Scientist: The target is a DUF5329 domain-containing protein from Variovorax.

Target sequence: MASFRFLRAALLTLLLGASAVLAQATPSDAEDKLIDTLIQRVSKMSAMVFLRNGNEYNAADAAKHMQAKYDYFKKELATAEDFIERCASRSEMTGQAYKVKLNNGAVRDANEFLNSELRALRQQGKKSSG

Starting minibinder: MSLEEILKEFKEFEDAYSDLRYEFRYEYKRAGSKRRKILLFIEFHKRFKKKKERFEKRIFRIFKRAAK

Co-folded model of the target and the binder:
């Protein structure tokens, strides 16, 4: 009799636990601000050309695309690194990596470029809080 | 160990499908003609099929290693 009631309670706990495992993470306010700052930095890089699926996009359009994708996936992301990987690294329609052409003509992976920018933002945050 | 590899492959496929569906929806809303919408769906189907085939191949590879 005690085993049966314990088994029912354990089964209900498993069902509630499975529901909790399906819950999506959302970035903290600090991570959300970092992602917003990163997108805004992109929007201001007027000499930068964003390369997606063989097409060129100016900085403003690239930032709008990043923002739209962030808004859509936000509840599945925990960190700014997750945002870059999920939203700003590659097209799943083509399998092609996103690229950026810098004002000096150099072409870099968007993933590598944005992670470099993010590292700079994280270091600025350490100095500011210090 | 083998179960963790399988679950990792499921997660990668689910994420790839979700990203593909998002990009389809994004482009569909911006398509200016019915012809563009049809071509977008054809490309979506082609990409989904490739993702499914990749997932199946990688899953079968895991089982083949475990059978050794």
């Amino acid at each position: 009799m005690a085993s049966f009631r314990f088994l029912r309670a354990a089964l209900l706990t498993l069902l509630l636990g499975a529901s909790a495992v399906l819950a999506q993470a959302t970035p903290s306010d600090a991570e959300d601000k970092l992602i917003d700052t990163l997108i805004q930095r992109v929007s201001k890089m007027s000499a930068m050309v964003f390369l997606r699926n063989g097409n060129e996009y100016n900085a403003a359009d690239a930032a709008k695309h990043m923002q739209a994708k962030y808004d859509y996936f936000k509840k599945e992301l925990a960190t700014a690194e997750d945002f870059i990987e999920r939203c700003a690294s590659r097209s799943e329609m083509t399998g092609q990596a996103y690229k950026v052409k810098l004002n000096n003509g150099a072409v870099r992976d968007a993933n590598e470029f944005l992670n470099s920018e993010l590292r700079a933002l994280r270091q600025q945050g350490k100095k500011s809080s210090g | 160990m083998s179960l963790e590899e399988i679950l990792k492959e499921f997660k990668e496929f689910e994420d790839a499908y979700s990203d593909l569906r998002y990009e389809f929806r994004y482009e569909y809303k911006r398509a200016g003609s019915k012809r563009r919408k049809i071509l977008l769906f054809i490309e979506f189907h082609k990409r989904f099929k490739k993702k499914k085939e990749r997932f199946e191949k990688r899953i079968f590879r895991i089982f083949k290693r475990a059978a050794k």

Colleague: All structures and binding effects here are computed predictions, not experimental measurements.

Scientist: The first round changes D to T at position 19, in the binder's first helix. What happens?

Colleague: The starting binder has no reliable placement, so the aspartate's contacts are unknown. The change is predicted to boost binding greatly. Threonine hydrogen-bonds to target R86 and rests against E92, where an aspartate may have been repelled. This becomes the parent sequence.

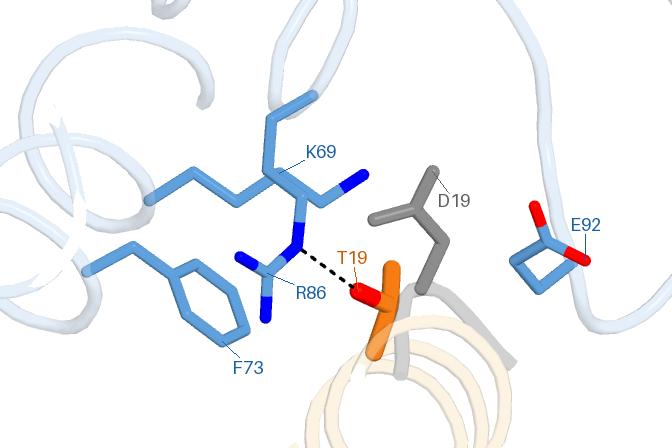
D to T at position 19 near target R86 and E92, with the old side chain gray, the new one orange and target residues blue. In every panel, a dashed line is a polar contact in that particular model; a bond that most other predictions lack is treated as absent in the text.

Scientist: Next come F to V at positions 24 and 44, and R to V at position 30. The phenylalanines, one per helix, touch target M93, while the arginine lies near target R52.

Colleague: The predicted effect is negative. No valine keeps a steady contact, and binder E43 leaves target M93, although binder E27 and L40 reach it. Valines probably cover that methionine less well.

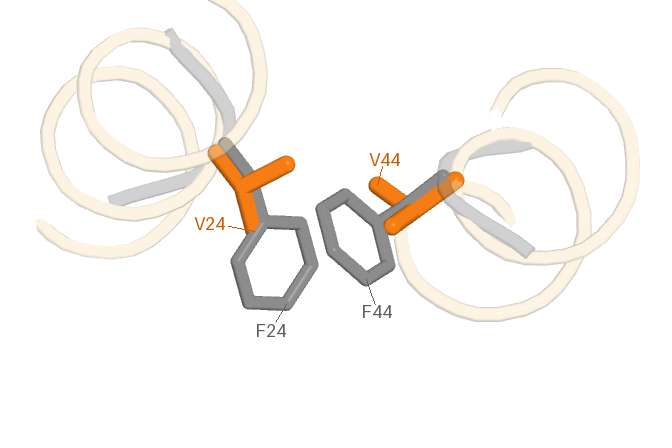
F to V at positions 24 and 44, with the old binder overlaid on the new pose.

Scientist: What about L to H at position 20, Y to Q at 22 and K to D at 51? Leucine touches target E92 and M93, tyrosine meets K69, Y72 and F73, and lysine salt-bridges E92.

Colleague: They are predicted to weaken binding sharply, leaving no dependable pose. Lost hydrophobic packing and an acid facing target E92 could both contribute.

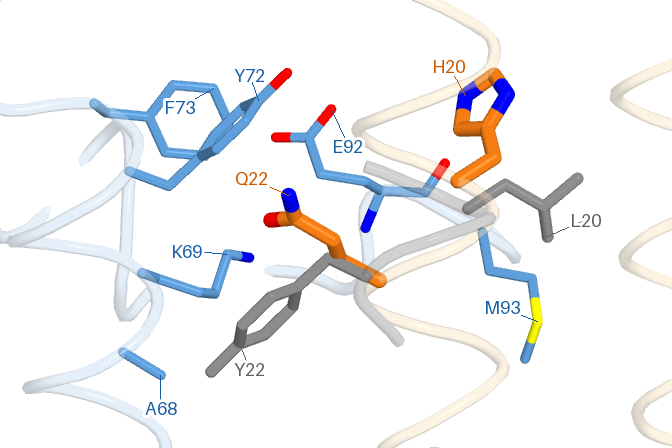
Y to Q at position 22 and L to H at 20, with target Y72, F73, E92 and M93.

Scientist: And R to H at position 47 alone? This second-helix arginine hydrogen-bonds to the backbone of target E92 and leans on M93.

Colleague: That is predicted to diminish binding. Histidine bonds to the backbone of target M93 and touches M93 and T94. Binder K51 takes over the old backbone bond, but binder E43 loses its contact. Arginine's reach and charge likely suit this loop better.

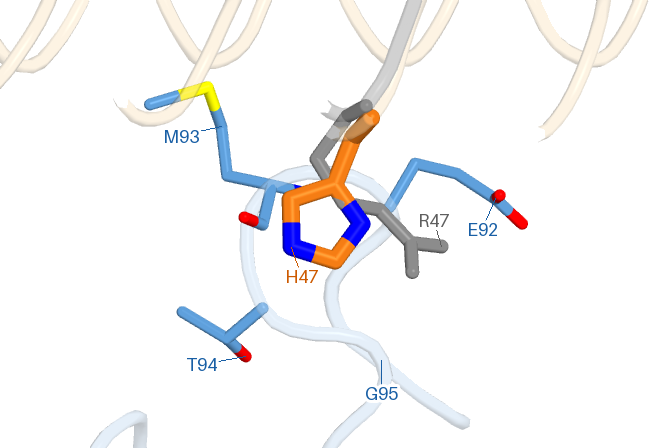
R to H at position 47, beside target E92, M93 and T94.

Scientist: Now E to I at position 4, T to V at 19 and E to D at 27. The first has no regular partner, threonine bonds to target R86, and the last grazes R52.

Colleague: The predicted effect is strongly negative, with no settled placement. Valine cannot make threonine's hydrogen bond, a plausible cause that these combined changes don't isolate.

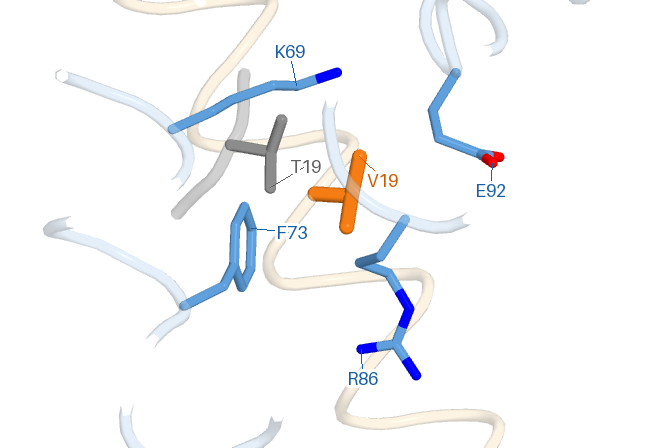
T to V at position 19, with target R86 and E92.

Scientist: Take E to N at position 23, Y to W at 26 and E to P at 43. Binder E23 salt-bridges target K69 and hydrogen-bonds to the S91–M93 loop. The others touch target H65 and M93, respectively.

Colleague: Binding is predicted to weaken greatly, and no convincing pose emerges. Asparagine lacks the charge for that bridge, and proline may disrupt the second helix.

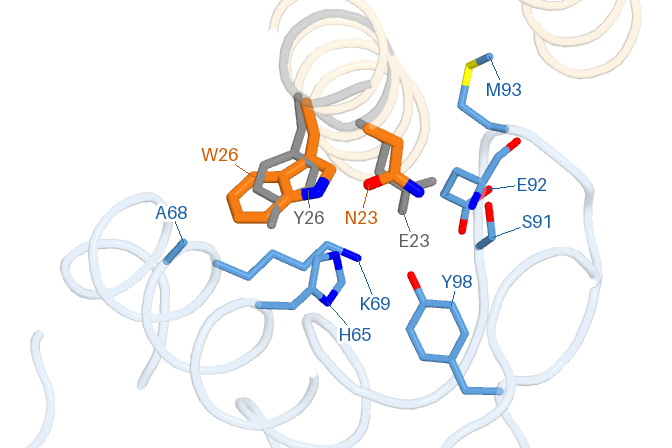
E to N at position 23 and Y to W at 26, with target H65, K69 and S91.

Scientist: How about L to V at position 20, E to Y at 23 and K to R at 51? All three original residues contact target E92.

Colleague: These are predicted to diminish binding severely. The placement is uncertain, but tyrosine may crowd the loop while leaving target K69 without its acidic partner.

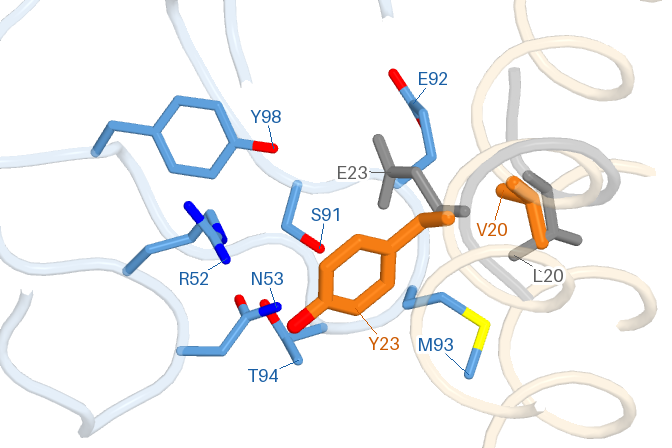
E to Y at position 23 and L to V at 20, near target S91, E92 and M93.

Scientist: Then E to F at position 14, D to K at 15 and F to L at 60. Only the aspartate has steady contacts, pairing with target R86 but sitting near E76.

Colleague: Together they are predicted to strengthen binding, and all enter the parent sequence. The new phenylalanine meets target S19, lysine lies against R86, and leucine finds no lasting partner. Added packing or less repulsion from target E76 may explain it.

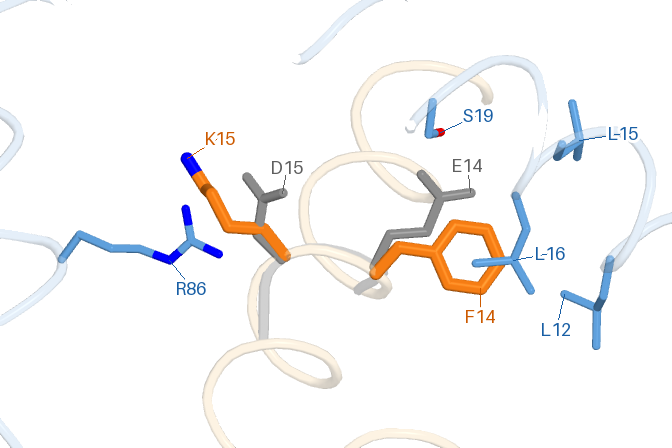
D to K at position 15 and E to F at 14, with target S19 and R86.

Scientist: Does L to F at position 7 matter? That first-helix leucine makes no consistent contact.

Colleague: The predicted effect is neutral. Phenylalanine reaches target A18, apparently adding little, so leucine stays.

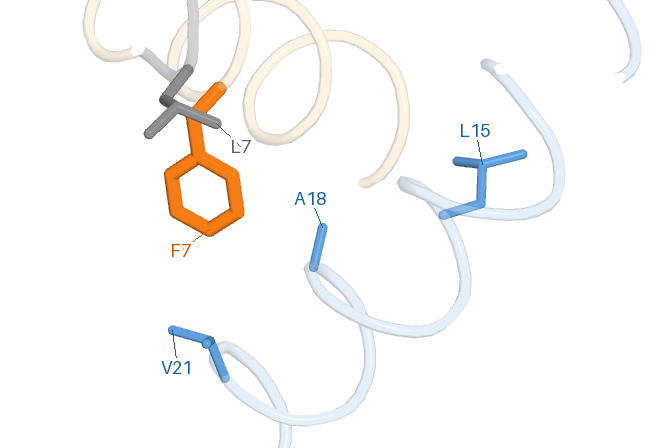
L to F at position 7, near target L15, A18 and V21.

Scientist: And F to V at position 14, F to Y at 44 and E to T at 56? The phenylalanines touch target S19 and M93, respectively; the glutamate has no stable partner.

Colleague: Predicted binding is about unchanged, and none is kept. Valine meets target L22, tyrosine retains M93, and threonine stays unengaged, suggesting an even trade in packing.

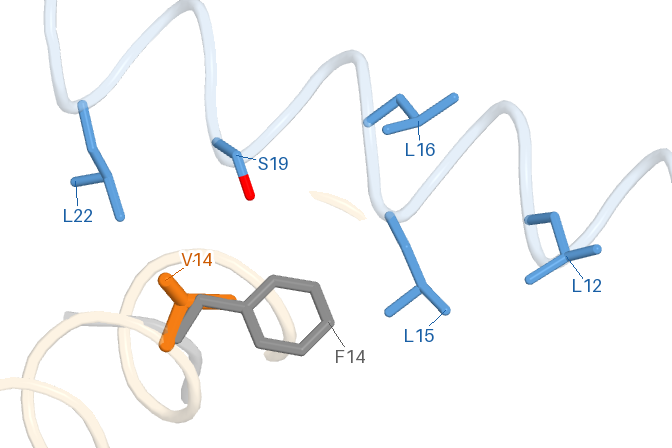
F to V at position 14, with target S19 and L22.

Scientist: Next are S to R at position 18, Y to F at 22 and E to D at 23. Serine only brushes target F73, E76 and R86. Tyrosine lies against K69, Y72 and F73, and glutamate links K69 to the loop.

Colleague: This set is predicted to boost binding and joins the parent sequence. Arginine salt-bridges target E76 and touches F73, though near positive R86. Phenylalanine keeps the ring's contacts and adds A68, while aspartate still holds K69 and the E92 backbone. Binder E27 also bonds to target N53. The gain may come from adding a salt bridge while preserving the ring and acid.

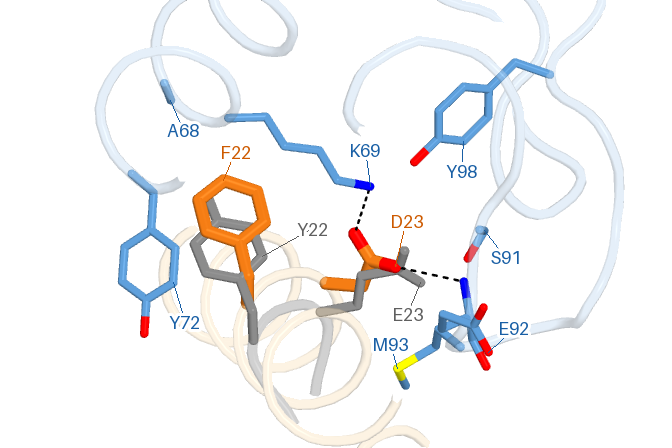
E to D at position 23 and Y to F at 22, with target A68, K69, Y72 and E92.

Scientist: What of T to W at position 19, where threonine still contacts target R86 and E92?

Colleague: The predicted effect is roughly neutral, so threonine remains. Tryptophan spreads across target K69, F73, L77, R86 and C87 and bonds to E76, while binder F10 and K15 lose contacts. Gains and losses seem to cancel.

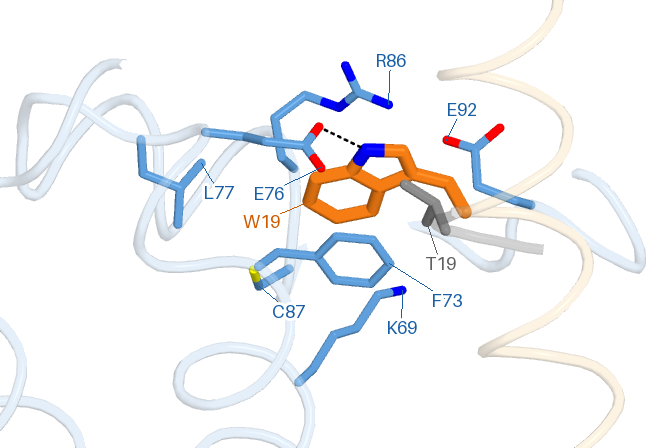
T to W at position 19, among target F73, E76, L77 and R86.

Scientist: Consider F to E at position 22, D to Q at 23 and Y to N at 26. The rings cover the target helix from H65 to F73, and the acid pairs with K69.

Colleague: They are predicted to weaken binding drastically, with no trustworthy pose. Removing both rings and the salt bridge probably strips the center of the interface.

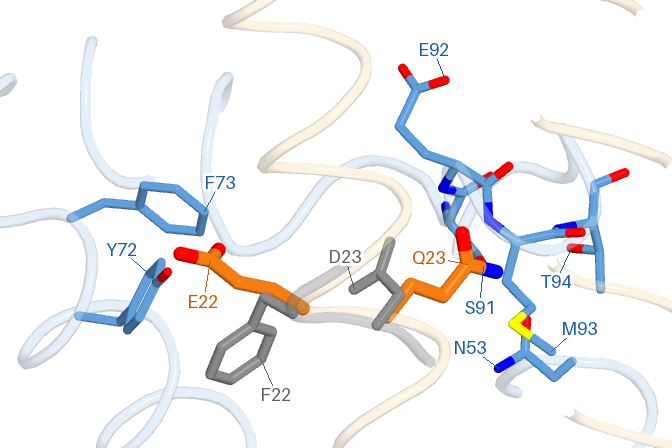
F to E at position 22 and D to Q at 23, with target Y72, F73 and E92.

Scientist: Now F to I at position 14, L to W at 40 and E to Q at 43. Phenylalanine currently touches target L15, and both second-helix residues touch M93.

Colleague: The predicted effect is positive, giving a new parent sequence. Isoleucine nestles against target L15, S19 and L22, tryptophan spans N53 and M93, and glutamine bonds to the M93 backbone. Binder R21 also bonds to target Y72, and binder F44 meets the methionine. Closer fit at both patches may be responsible.

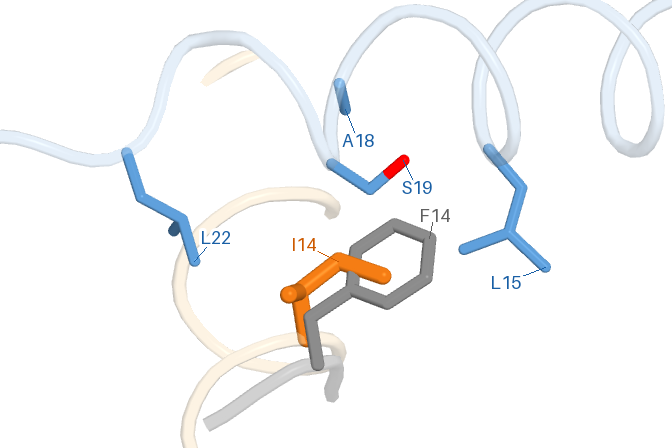
F to I at position 14, beside target L15, S19 and L22.

Scientist: What follows from E to K at position 27, R to Y at 47 and I to N at 59? Glutamate salt-bridges target R52, arginine salt-bridges E92, and isoleucine touches L11.

Colleague: Binding is predicted to diminish steeply, and the pose becomes unreliable. Losing two charge pairs and a hydrophobic contact is the likely cause.

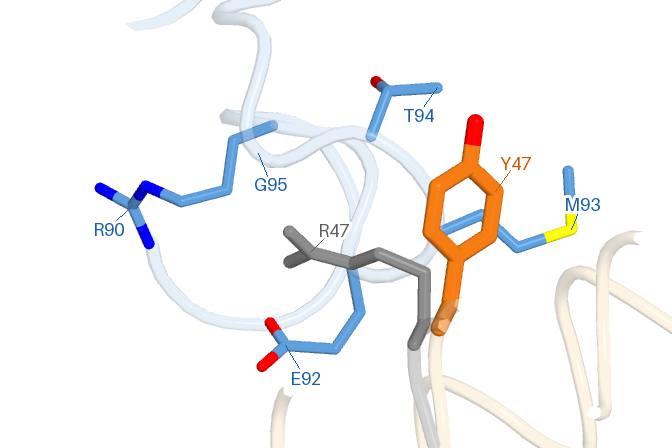
R to Y at position 47, near target R90, E92 and M93.

Scientist: And R to K at position 18, T to N at 19 and L to Y at 20? Arginine pairs with target E76, threonine bonds to R86, and leucine meets E92 and M93.

Colleague: These are predicted to weaken binding. The replacements keep those partners, so their own contacts don't explain it. Binder Q43 and F44 lose target M93, which may matter more.

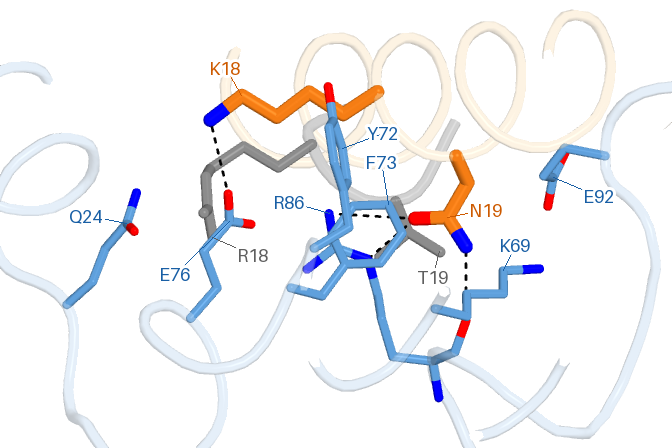
T to N at position 19 and R to K at 18, with target F73, E76, R86 and E92.

Scientist: Which design comes out best overall?

Colleague: The parent sequence carrying I14, K15, R18, T19, F22, D23, W40, Q43 and L60, predicted to bind far better than the start: MSLEEILKEFKEFIKAYRTLRFDFRYEYKRAGSKRRKILWFIQFHKRFKKKKERFEKRILRIFKRAAK

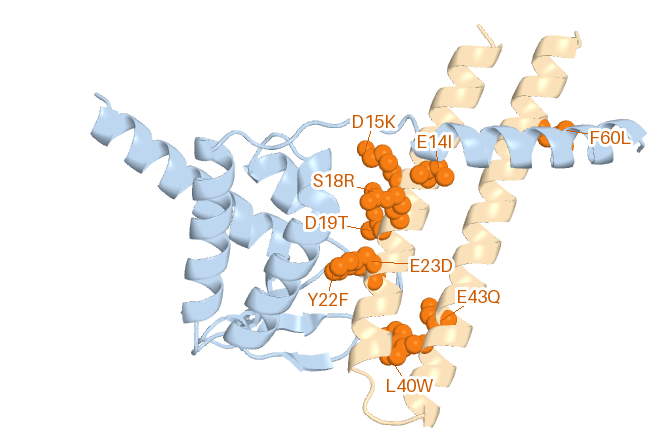
The final complex, with the target pale blue, the binder pale orange and changed side chains as orange spheres.

Scientist: So what does this target want from a binder?

Colleague: The predictions favor a ring at binder position 22 against target Y72 and F73, and an acid at 23 for target K69. Binder position 19 does much better with threonine than aspartate, and accepts tryptophan. Large hydrophobic residues at binder 20, 24, 40 and 44 surround target M93, while binder F10, I14 and I59 cover the target's leucine-rich helix. Charges pair up too: binder R18 with target E76, binder E27 with target R52, and binder R47 and K51 with target E92.

The predictions disfavor shrinking the rings around target M93, replacing hydrophobic contacts with small polar residues, and removing or reversing the paired charges. Most of this is inferred from grouped changes; among these positions, only 19 and 47 are varied alone.